# A nanobody against a Chitinophaga HPt domain

The target was an HPt (histidine phosphotransfer) domain-containing protein from Chitinophaga, and the sequence shown may be just one domain of it. The binding site lay almost entirely on helices and mixed aromatic, aliphatic and polar side chains.

Target sequence: MISIPFDERLDTAILNRVYAGNAQYAEHIFAHYLEGIDQYLTQITVSMKNCDYKQGAITSHLLVNWMNGVGLTELQPILKTMEEQFQQGKKEDLPQSLAALTAAEKEKRPIVEAQHIRLQELLSMR

Starting nanobody sequence: QVQLQESGGGLVQAGGSLRLSCAASGSSITGNFVGWYRQAPGKQREFVAISFMGLPYYAGSVKGRFTISRDNAKNTVYLQMNSLEPEDTAVYYCNVIVDGTEYWGQGTQVTVSA

Backbone model:
Amino acid sequence: MISIPFDERLDTAILNRVYAGNAQYAEHIFAHYLEGIDQYLTQITVSMKNCDYKQGAITSHLLVNWMNGVGLTELQPILKTMEEQFQQGKKEDLPQSLAALTAAEKEKRPIVEAQHIRLQELLSMR
Amino acid sequence: QVQLQESGGGLVQAGGSLRLSCAASGSSITGNFVGWYRQAPGKQREFVAISFMGLPYYAGSVKGRFTISRDNAKNTVYLQMNSLEPEDTAVYYCNVIVDGTEYWGQGTQVTVSA
Repeated sequence: MISIPFDERLDTAILNRVYAGNAQYAEHIFAHYLEGIDQYLTQITVSMKNCDYKQGAITSHLLVNWMNGVGLTELQPILKTMEEQFQQGKKEDLPQSLAALTAAEKEKRPIVEAQHIRLQELLSMR
Repeated sequence: QVQLQESGGGLVQAGGSLRLSCAASGSSITGNFVGWYRQAPGKQREFVAISFMGLPYYAGSVKGRFTISRDNAKNTVYLQMNSLEPEDTAVYYCNVIVDGTEYWGQGTQVTVSA
């Protein structure tokens, strides 16, 4: 099994664990993250505005897991805080957490994009 | 803190079917990496199936015969095993990744008789 060259700015330990060298599965998951991330961020925003705390907590939980899937585990603390804020109805804190999450994801997204391209290049050599 | 309990194992004749269940408590597993592994006597634990966000992947030896699924409302992961063969005899373990940490069940025995 060929080792996947993961970008060291991502959490390579978790990526190697979950993919175990399966570049095709990794490429598939990275593609889905990039296609869907803006929709998840919109869904959190709508949940916050509508005070839909159950959905906001569910979406935050899903995003924690997406960060495992693309190795952005450093964003998990913001998302776990947001999940708890939704669960406890602490609506006054949610806008700041959402702004922090959105800014951090925007900064890190190019790394995920570059990794996705690298996975596609790896698969084309096979 | 996260606890996994497998069930549904047992003795079945070759060609038969079993459905394994893995109930999680202590955290929601909605959207988590979830998987099934197995260990036959005298062998190392081997990968069977993994699922993330409804996107499954299978070991070649079980592809087309086994199906991983999950019921988010019950916080439970399943492994539907069809066309069972004696070589599928093993203890089956479920696995979940929560906050970057792996959690494992205690396993359920599956025995496939010729």

All structures and binding outcomes here were computed, and none came from an assay. Numbering runs sequentially along each chain, without an antibody scheme.

At the start, the binder's CDR1 loop met target V18, Y19, H61, N65, N68 and G69. CDR2 covered target N22, the helix from Y25 to H32, and the stretch from L62 to G69, while CDR3 reached target R17, V18 and K80. Each mutant was built from, and compared with, the best design so far, called the incumbent.

## CDR2, CDR3 and the surface around target Y25

Introduced into the binder together, F52Y and G100F gave a predicted affinity that was severely compromised. Binder F52 had rested against target I29, N65, W66 and G69, and the backbone of binder G100 had hydrogen-bonded to target R17. The mutant could not be placed reliably on the target. Either the added hydroxyl or the bulky ring replacing glycine may have been responsible.

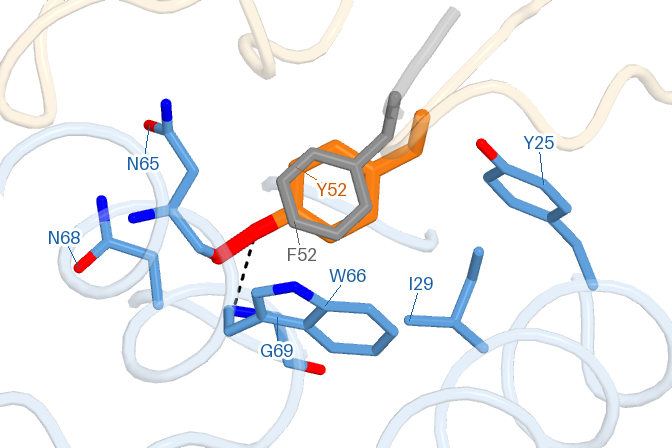
F52Y beside target Y25, I29, N65 and W66, with the old side chain gray, the new one orange and target residues blue, as in all the close-ups. Throughout, dashed lines are the polar contacts of just the one model drawn; the text counts only contacts that most of the models share.

Two replacements were made in the binder's CDR2: I50T and L55F. The predicted outcome for binding was an improvement, and this mutant became the incumbent. T50 lay against target Y25, as isoleucine had. F55 kept the backbone hydrogen bond to Y25 and the contacts with target H28, I29 and H32. A flat ring may suit those histidines better than leucine does, but the partners were unchanged and neither replacement could be credited alone.

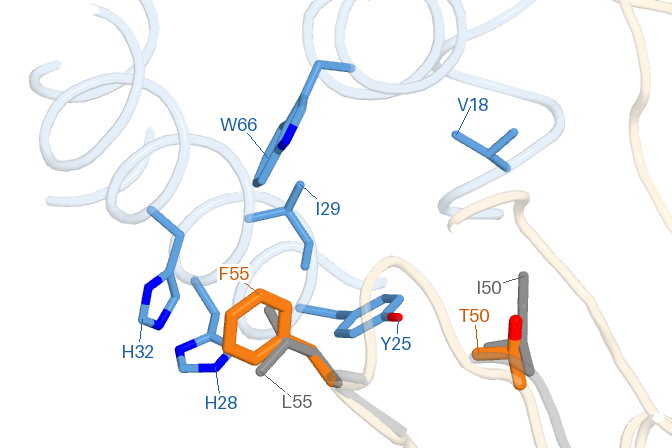
L55F and I50T with target Y25, H28, I29 and H32.

Put simply, F55R was predicted to make the binder stick far less tightly. The phenyl ring had covered target H28, I29 and H32, whereas with arginine no dependable binding position emerged. This patch had accommodated both leucine and phenylalanine, so it probably preferred a hydrophobic partner to a flexible, charged one.

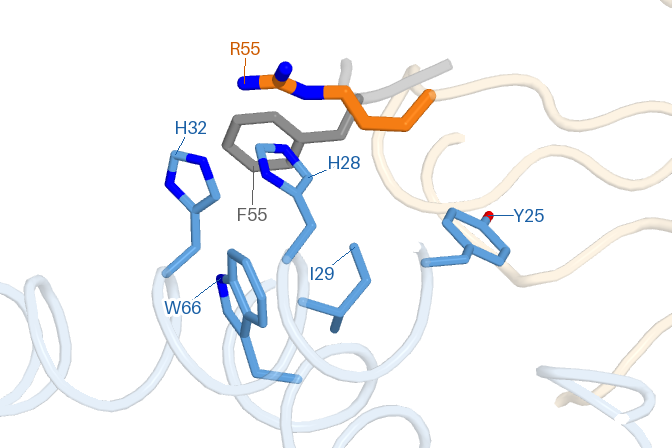
F55R with target Y25, H28, I29, H32 and W66.

When the binder underwent F52N, its complex was expected to form much less readily. F52 had nestled among target I29, N65 and W66, with its backbone bonded to Y25, and the mutant had no convincing bound arrangement. A small polar amide was presumably unable to supply the ring's broad nonpolar surface.

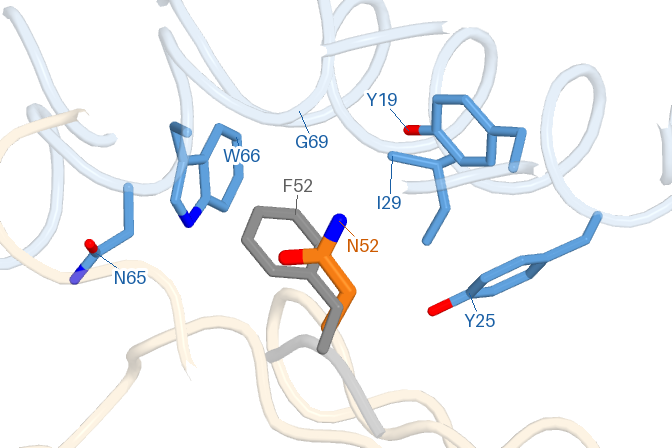
F52N among target Y25, I29, N65, W66 and G69.

Consider S51N, in CDR2. It left predicted binding about the same, and the incumbent stayed. Serine and asparagine both only grazed target Y25. Elsewhere, binder F55 gained contact with target W66, and binder I97 with target R17. However, binder N32 lost a hydrogen bond to target H61, and both N32 and binder M53 lost packing against target N65. The gains and losses may have cancelled.

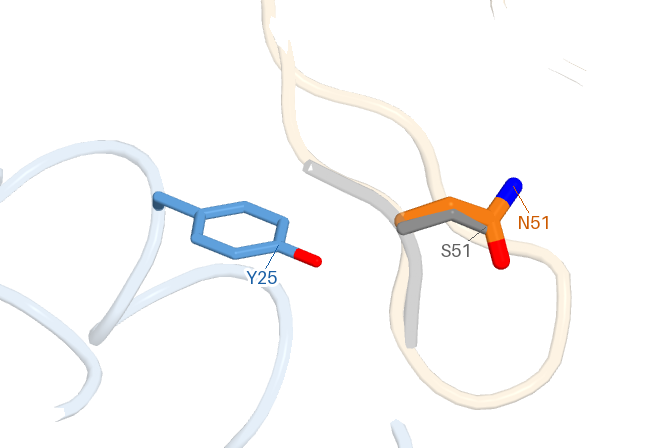
S51N next to target Y25.

Introduced as a pair, Y57T and I97Q sharply reduced the binder's predicted affinity. In CDR2, Y57 had hydrogen-bonded to target N22 and leaned on Y25, while in CDR3, I97 had covered target V18. The mutant's placement was uncertain. Threonine lacks tyrosine's reach and glutamine is a polar partner for valine, so either could have done the damage.

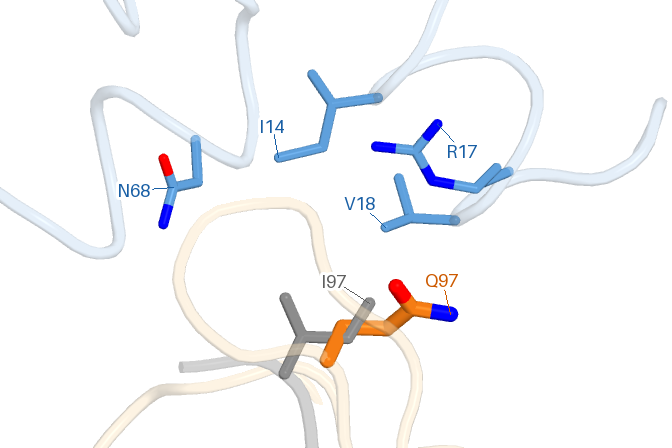
I97Q near target I14, R17, V18 and N68.

One replacement was made in the binder: S51A. Predicted binding improved, and the mutant became the incumbent, carrying I50T and L55F with it. Alanine brushed target Y25 as lightly as serine had, and neighbouring binder F55 gained contact with target W66. S51N had gained that contact too, but with losses elsewhere. A small nonpolar residue may have helped the loop settle without disturbing its surroundings.

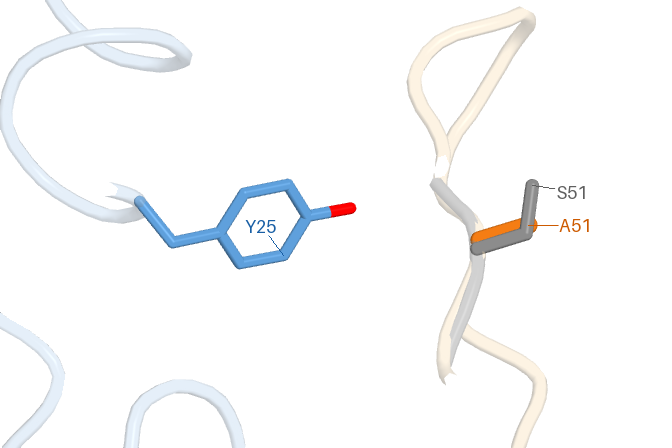
S51A next to target Y25.

In short, M53L was predicted to loosen the binder's grip greatly. This CDR2 methionine had touched target L62, N65 and W66, and leucine kept N65 and W66 but lost L62. Binder F33 also lost target N68, although binder T30 gained a backbone hydrogen bond to N65. Methionine's long, unbranched chain probably fitted this surface in a way that a branched one could not.

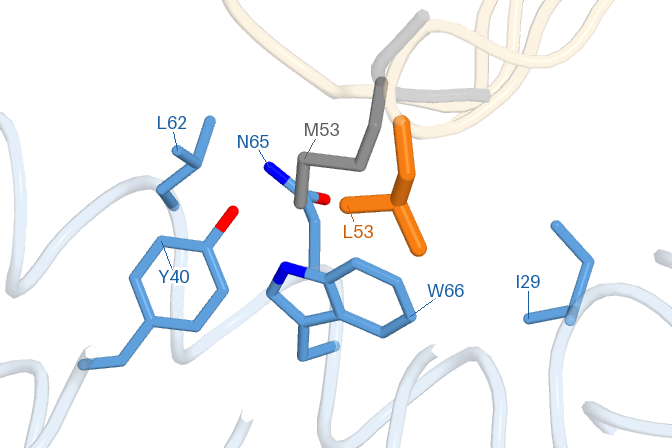
M53L with target Y40, L62, N65 and W66.

## The edge at target H61, N65 and K80

With S28G in CDR1 and D99E in CDR3, the complex was expected to form less readily. Binder position 28 skimmed target H61 before and after. E99 preserved the salt bridge to target K80 and added packing against it. Binder T30 gained a backbone hydrogen bond to target N65, while binder M53 lost contact with that residue. Glycine may have loosened CDR1, but this mutant could not separate the two replacements.

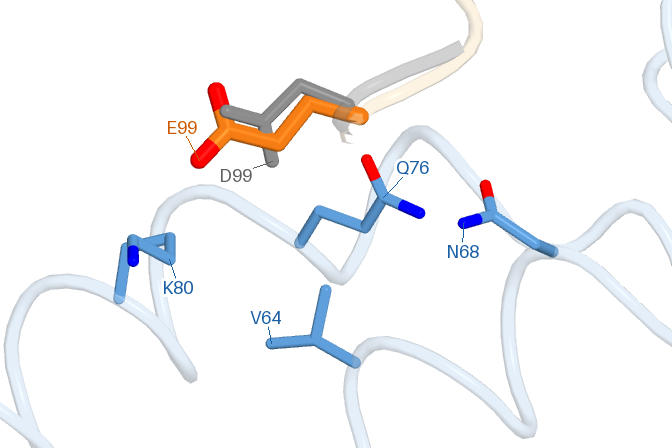
D99E with target V64, N68, Q76 and K80.

Consider S28D and G31R, both in CDR1. Together they hurt predicted binding badly. D28 lost serine's faint contact with target H61. R31 made a backbone hydrogen bond to target N65, which glycine had only brushed, and binder F33 reached target Y25. But binder T30 lost its hydrogen bond to H61, and binder N32 lost its bonds to H61 and N65. Disruption of this polar network probably outweighed the gains.

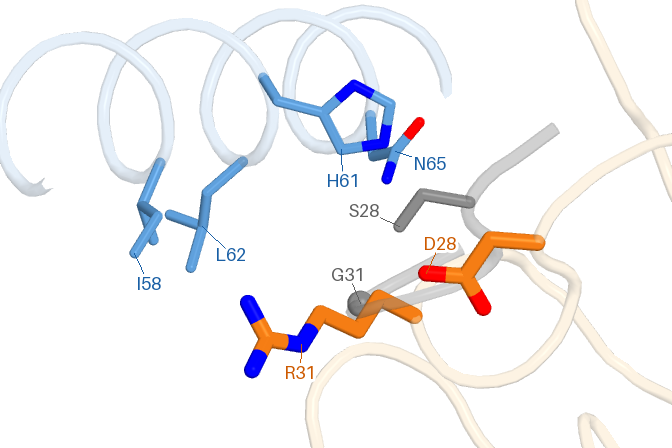
G31R and S28D near target I58, H61, L62 and N65.

Introduced alone, G31D gave a predicted affinity that was greatly diminished. Aspartate, like glycine, hardly met target L62 and N65. Binder T30 exchanged its backbone hydrogen bond to target H61 for one to N65, and binder N32 lost its H61 bond and its packing against N65. Binder I97 gained target I14. Since mutants with either charge at position 31 lost the H61 bonds, the loop probably depended on glycine's small size or backbone freedom.

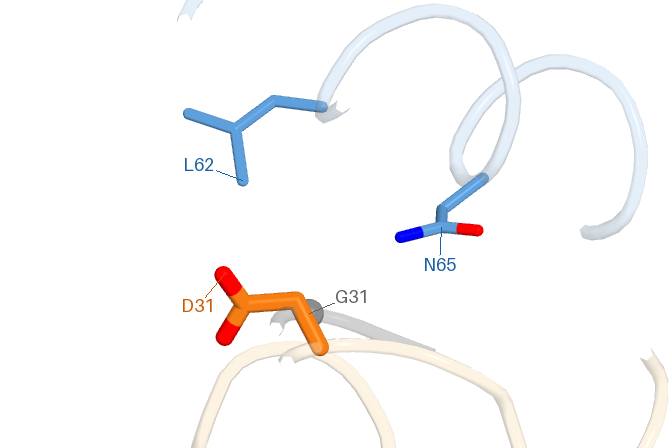
G31D beside target L62 and N65.

## The central aromatics and their flanks

Two replacements were made in the binder: F33W and F52V. The predicted outcome was a steep decline in binding. In CDR1, F33 had fitted against target V18, Y19, N68 and G69, while F52 had met target I29, N65 and W66. No trustworthy complex resulted. Tryptophan may have crowded the first site, or valine may have underfilled the second.

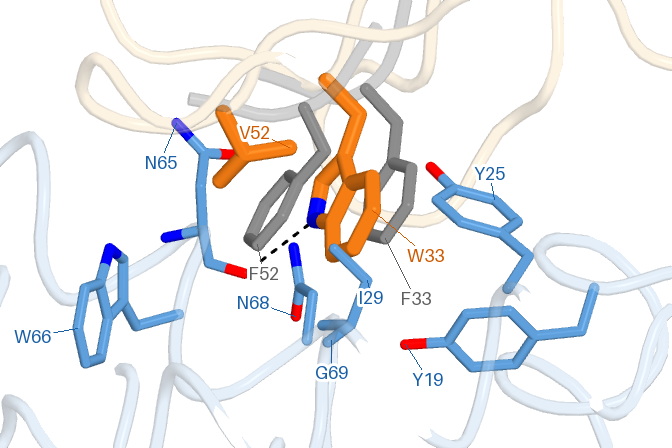
F33W and F52V with target Y19, Y25, I29, N65, W66, N68 and G69.

Put simply, Y57K with D99L was predicted to make the binder hold on far more weakly. Y57 had engaged target N22 and Y25, and D99 had paired with target K80. The mutant found no well-defined position. Lysine offers no ring to lay against Y25 and leucine cannot form a salt bridge, but their separate costs were unknown.

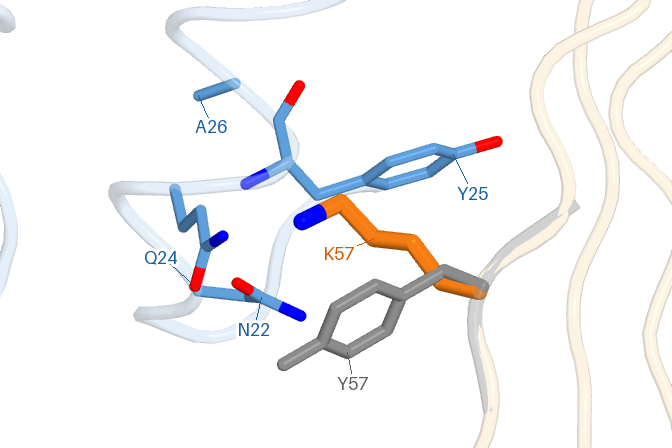
Y57K, laid onto the earlier design's pose, with target N22, Q24, Y25 and A26.

When the binder underwent F33L alone, its complex was expected to form far less readily. The ring's contacts with target V18, Y19, N68 and G69 gave way to an uncertain binding arrangement. Leucine is also hydrophobic, which suggested that this site depended on the size and flat shape of phenylalanine.

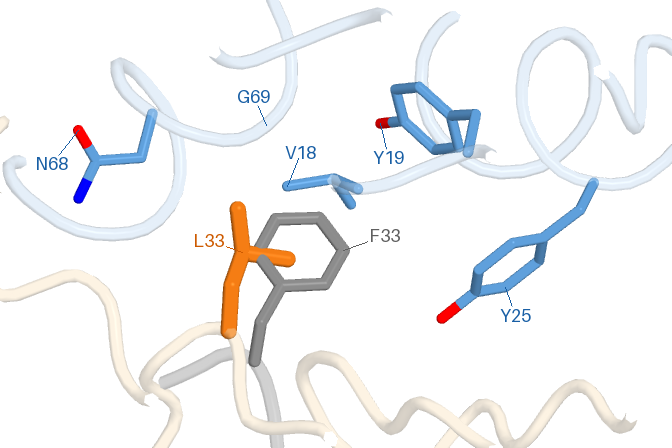
F33L among target V18, Y19, Y25, N68 and G69.

Consider I29R in CDR1 with D99F in CDR3. The pair was very harmful to predicted binding. Binder I29 had scarcely reached target H61, and D99 had formed the salt bridge to target K80. The mutant could not be positioned with any certainty. Losing the charge pair was one plausible cause, and disturbing CDR1 with arginine was another.

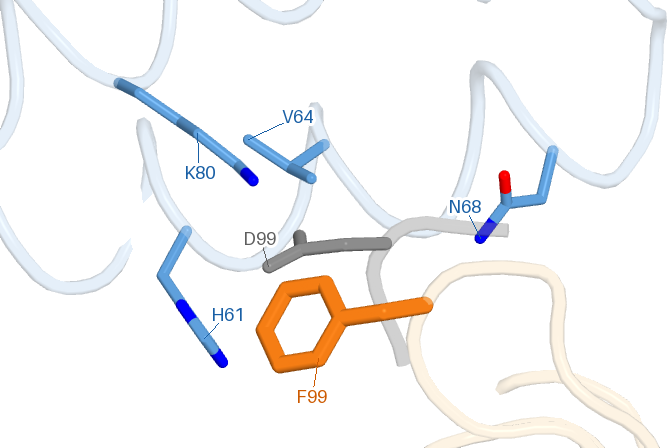
D99F with target H61, V64, N68 and K80.

Introduced by itself, D99E gave a predicted affinity that was roughly conserved, and the incumbent stayed. Glutamate retained the salt bridge and added packing against target K80, whose flexible side chain could apparently pair with either acid. This pointed to S28G as the likelier cause of the earlier S28G and D99E decline.

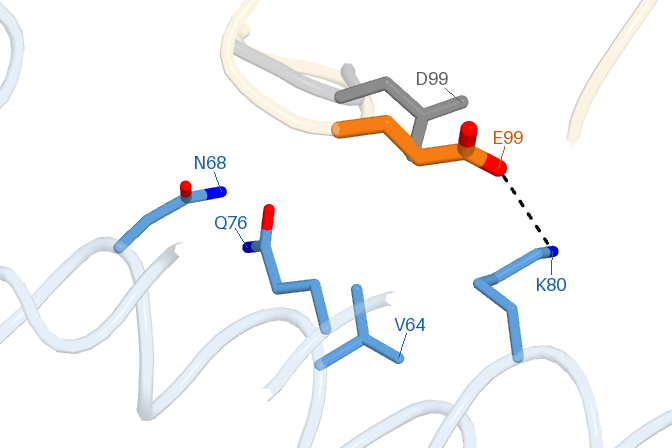
D99E alongside target V64, N68, Q76 and K80.

Two replacements were made in CDR2: F52G and F55Q. The predicted outcome was a large drop in binding. Between them, the rings had covered target H28, I29, H32, N65 and W66, and both residues had backbone hydrogen bonds to Y25. No credible placement remained. Removing one side chain and making the other polar probably stripped away much of the hydrophobic interface.

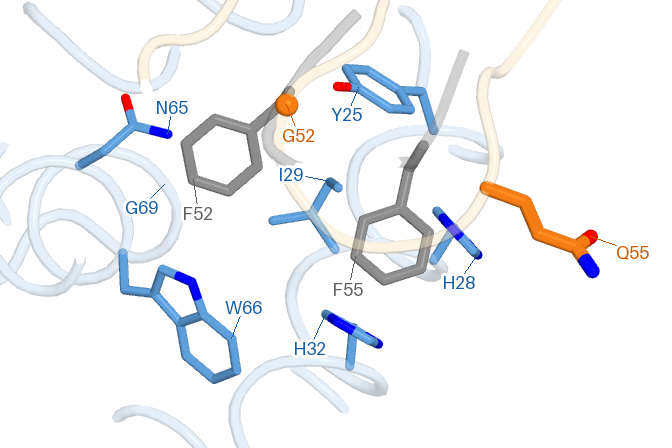
F55Q and F52G with target Y25, H28, I29, H32, N65, W66 and G69.

In short, M53I with I97V was predicted to make the binder cling much less tightly. I53 kept target L62 and W66 but lost N65, while V97 kept target V18 and added I14. Binder N32 lost its hydrogen bond to target H61 and its packing against N65, though binder T30 gained a backbone bond to N65. The result echoed M53L and was consistent with branching being unwelcome at position 53, but I97V could have contributed.

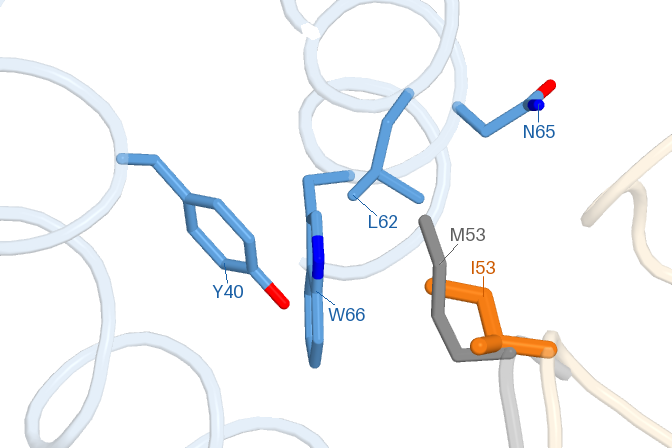
M53I with target Y40, L62, N65 and W66.

With F33M and F52Y in the binder, the complex was expected to form much less readily. F33 had contacted target V18, Y19, N68 and G69, and F52 had contacted I29, N65 and W66. The mutant's bound position was unresolved. Methionine lacks a flat ring, and tyrosine's hydroxyl may have had no room, though neither was tested alone.

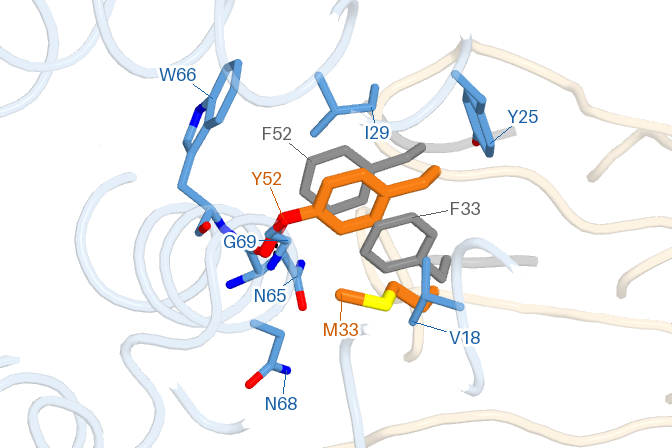
F52Y and F33M with target V18, Y25, I29, N65, W66, N68 and G69.

## The whole interface

The best design carried I50T, S51A and L55F, all in CDR2. It was predicted to bind far better than the starting nanobody, and its interface was modelled with confidence.

Final nanobody sequence: QVQLQESGGGLVQAGGSLRLSCAASGSSITGNFVGWYRQAPGKQREFVATAFMGFPYYAGSVKGRFTISRDNAKNTVYLQMNSLEPEDTAVYYCNVIVDGTEYWGQGTQVTVSA

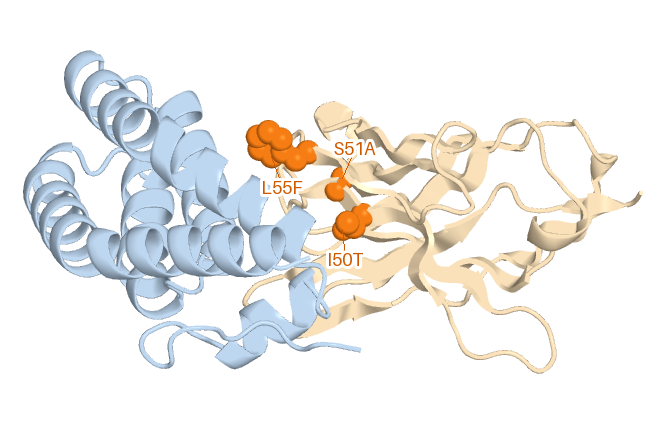
The whole final complex, with the target pale blue, the binder pale orange and the side chains that differ from the start as orange spheres.

The predictions favored a hydrophobic centre of well-fitted shapes. That meant phenylalanine at binder position 33 against target V18 and Y19, phenylalanine at 52 and 55 around target I29 and W66, and unbranched methionine at 53 against target L62, N65 and W66. Small alanine was preferred at binder position 51. Threonine at 50 belonged to the best design, though its benefit was never separated from that of F55.

Around that centre, the predictions favored keeping binder G31, probably S28, and the hydrogen bonds from binder T30 and N32 to target H61 and N65. Either acid served at binder position 99 opposite target K80. Keeping binder Y57 by target N22 and Y25, I97 by V18 and G100 by R17 looked prudent, although these were only changed in pairs. The predictions argued against charge at binder positions 31 and 55, a small polar residue at 52, and the assumption that one hydrophobic side chain could stand in for another at 33 or 53.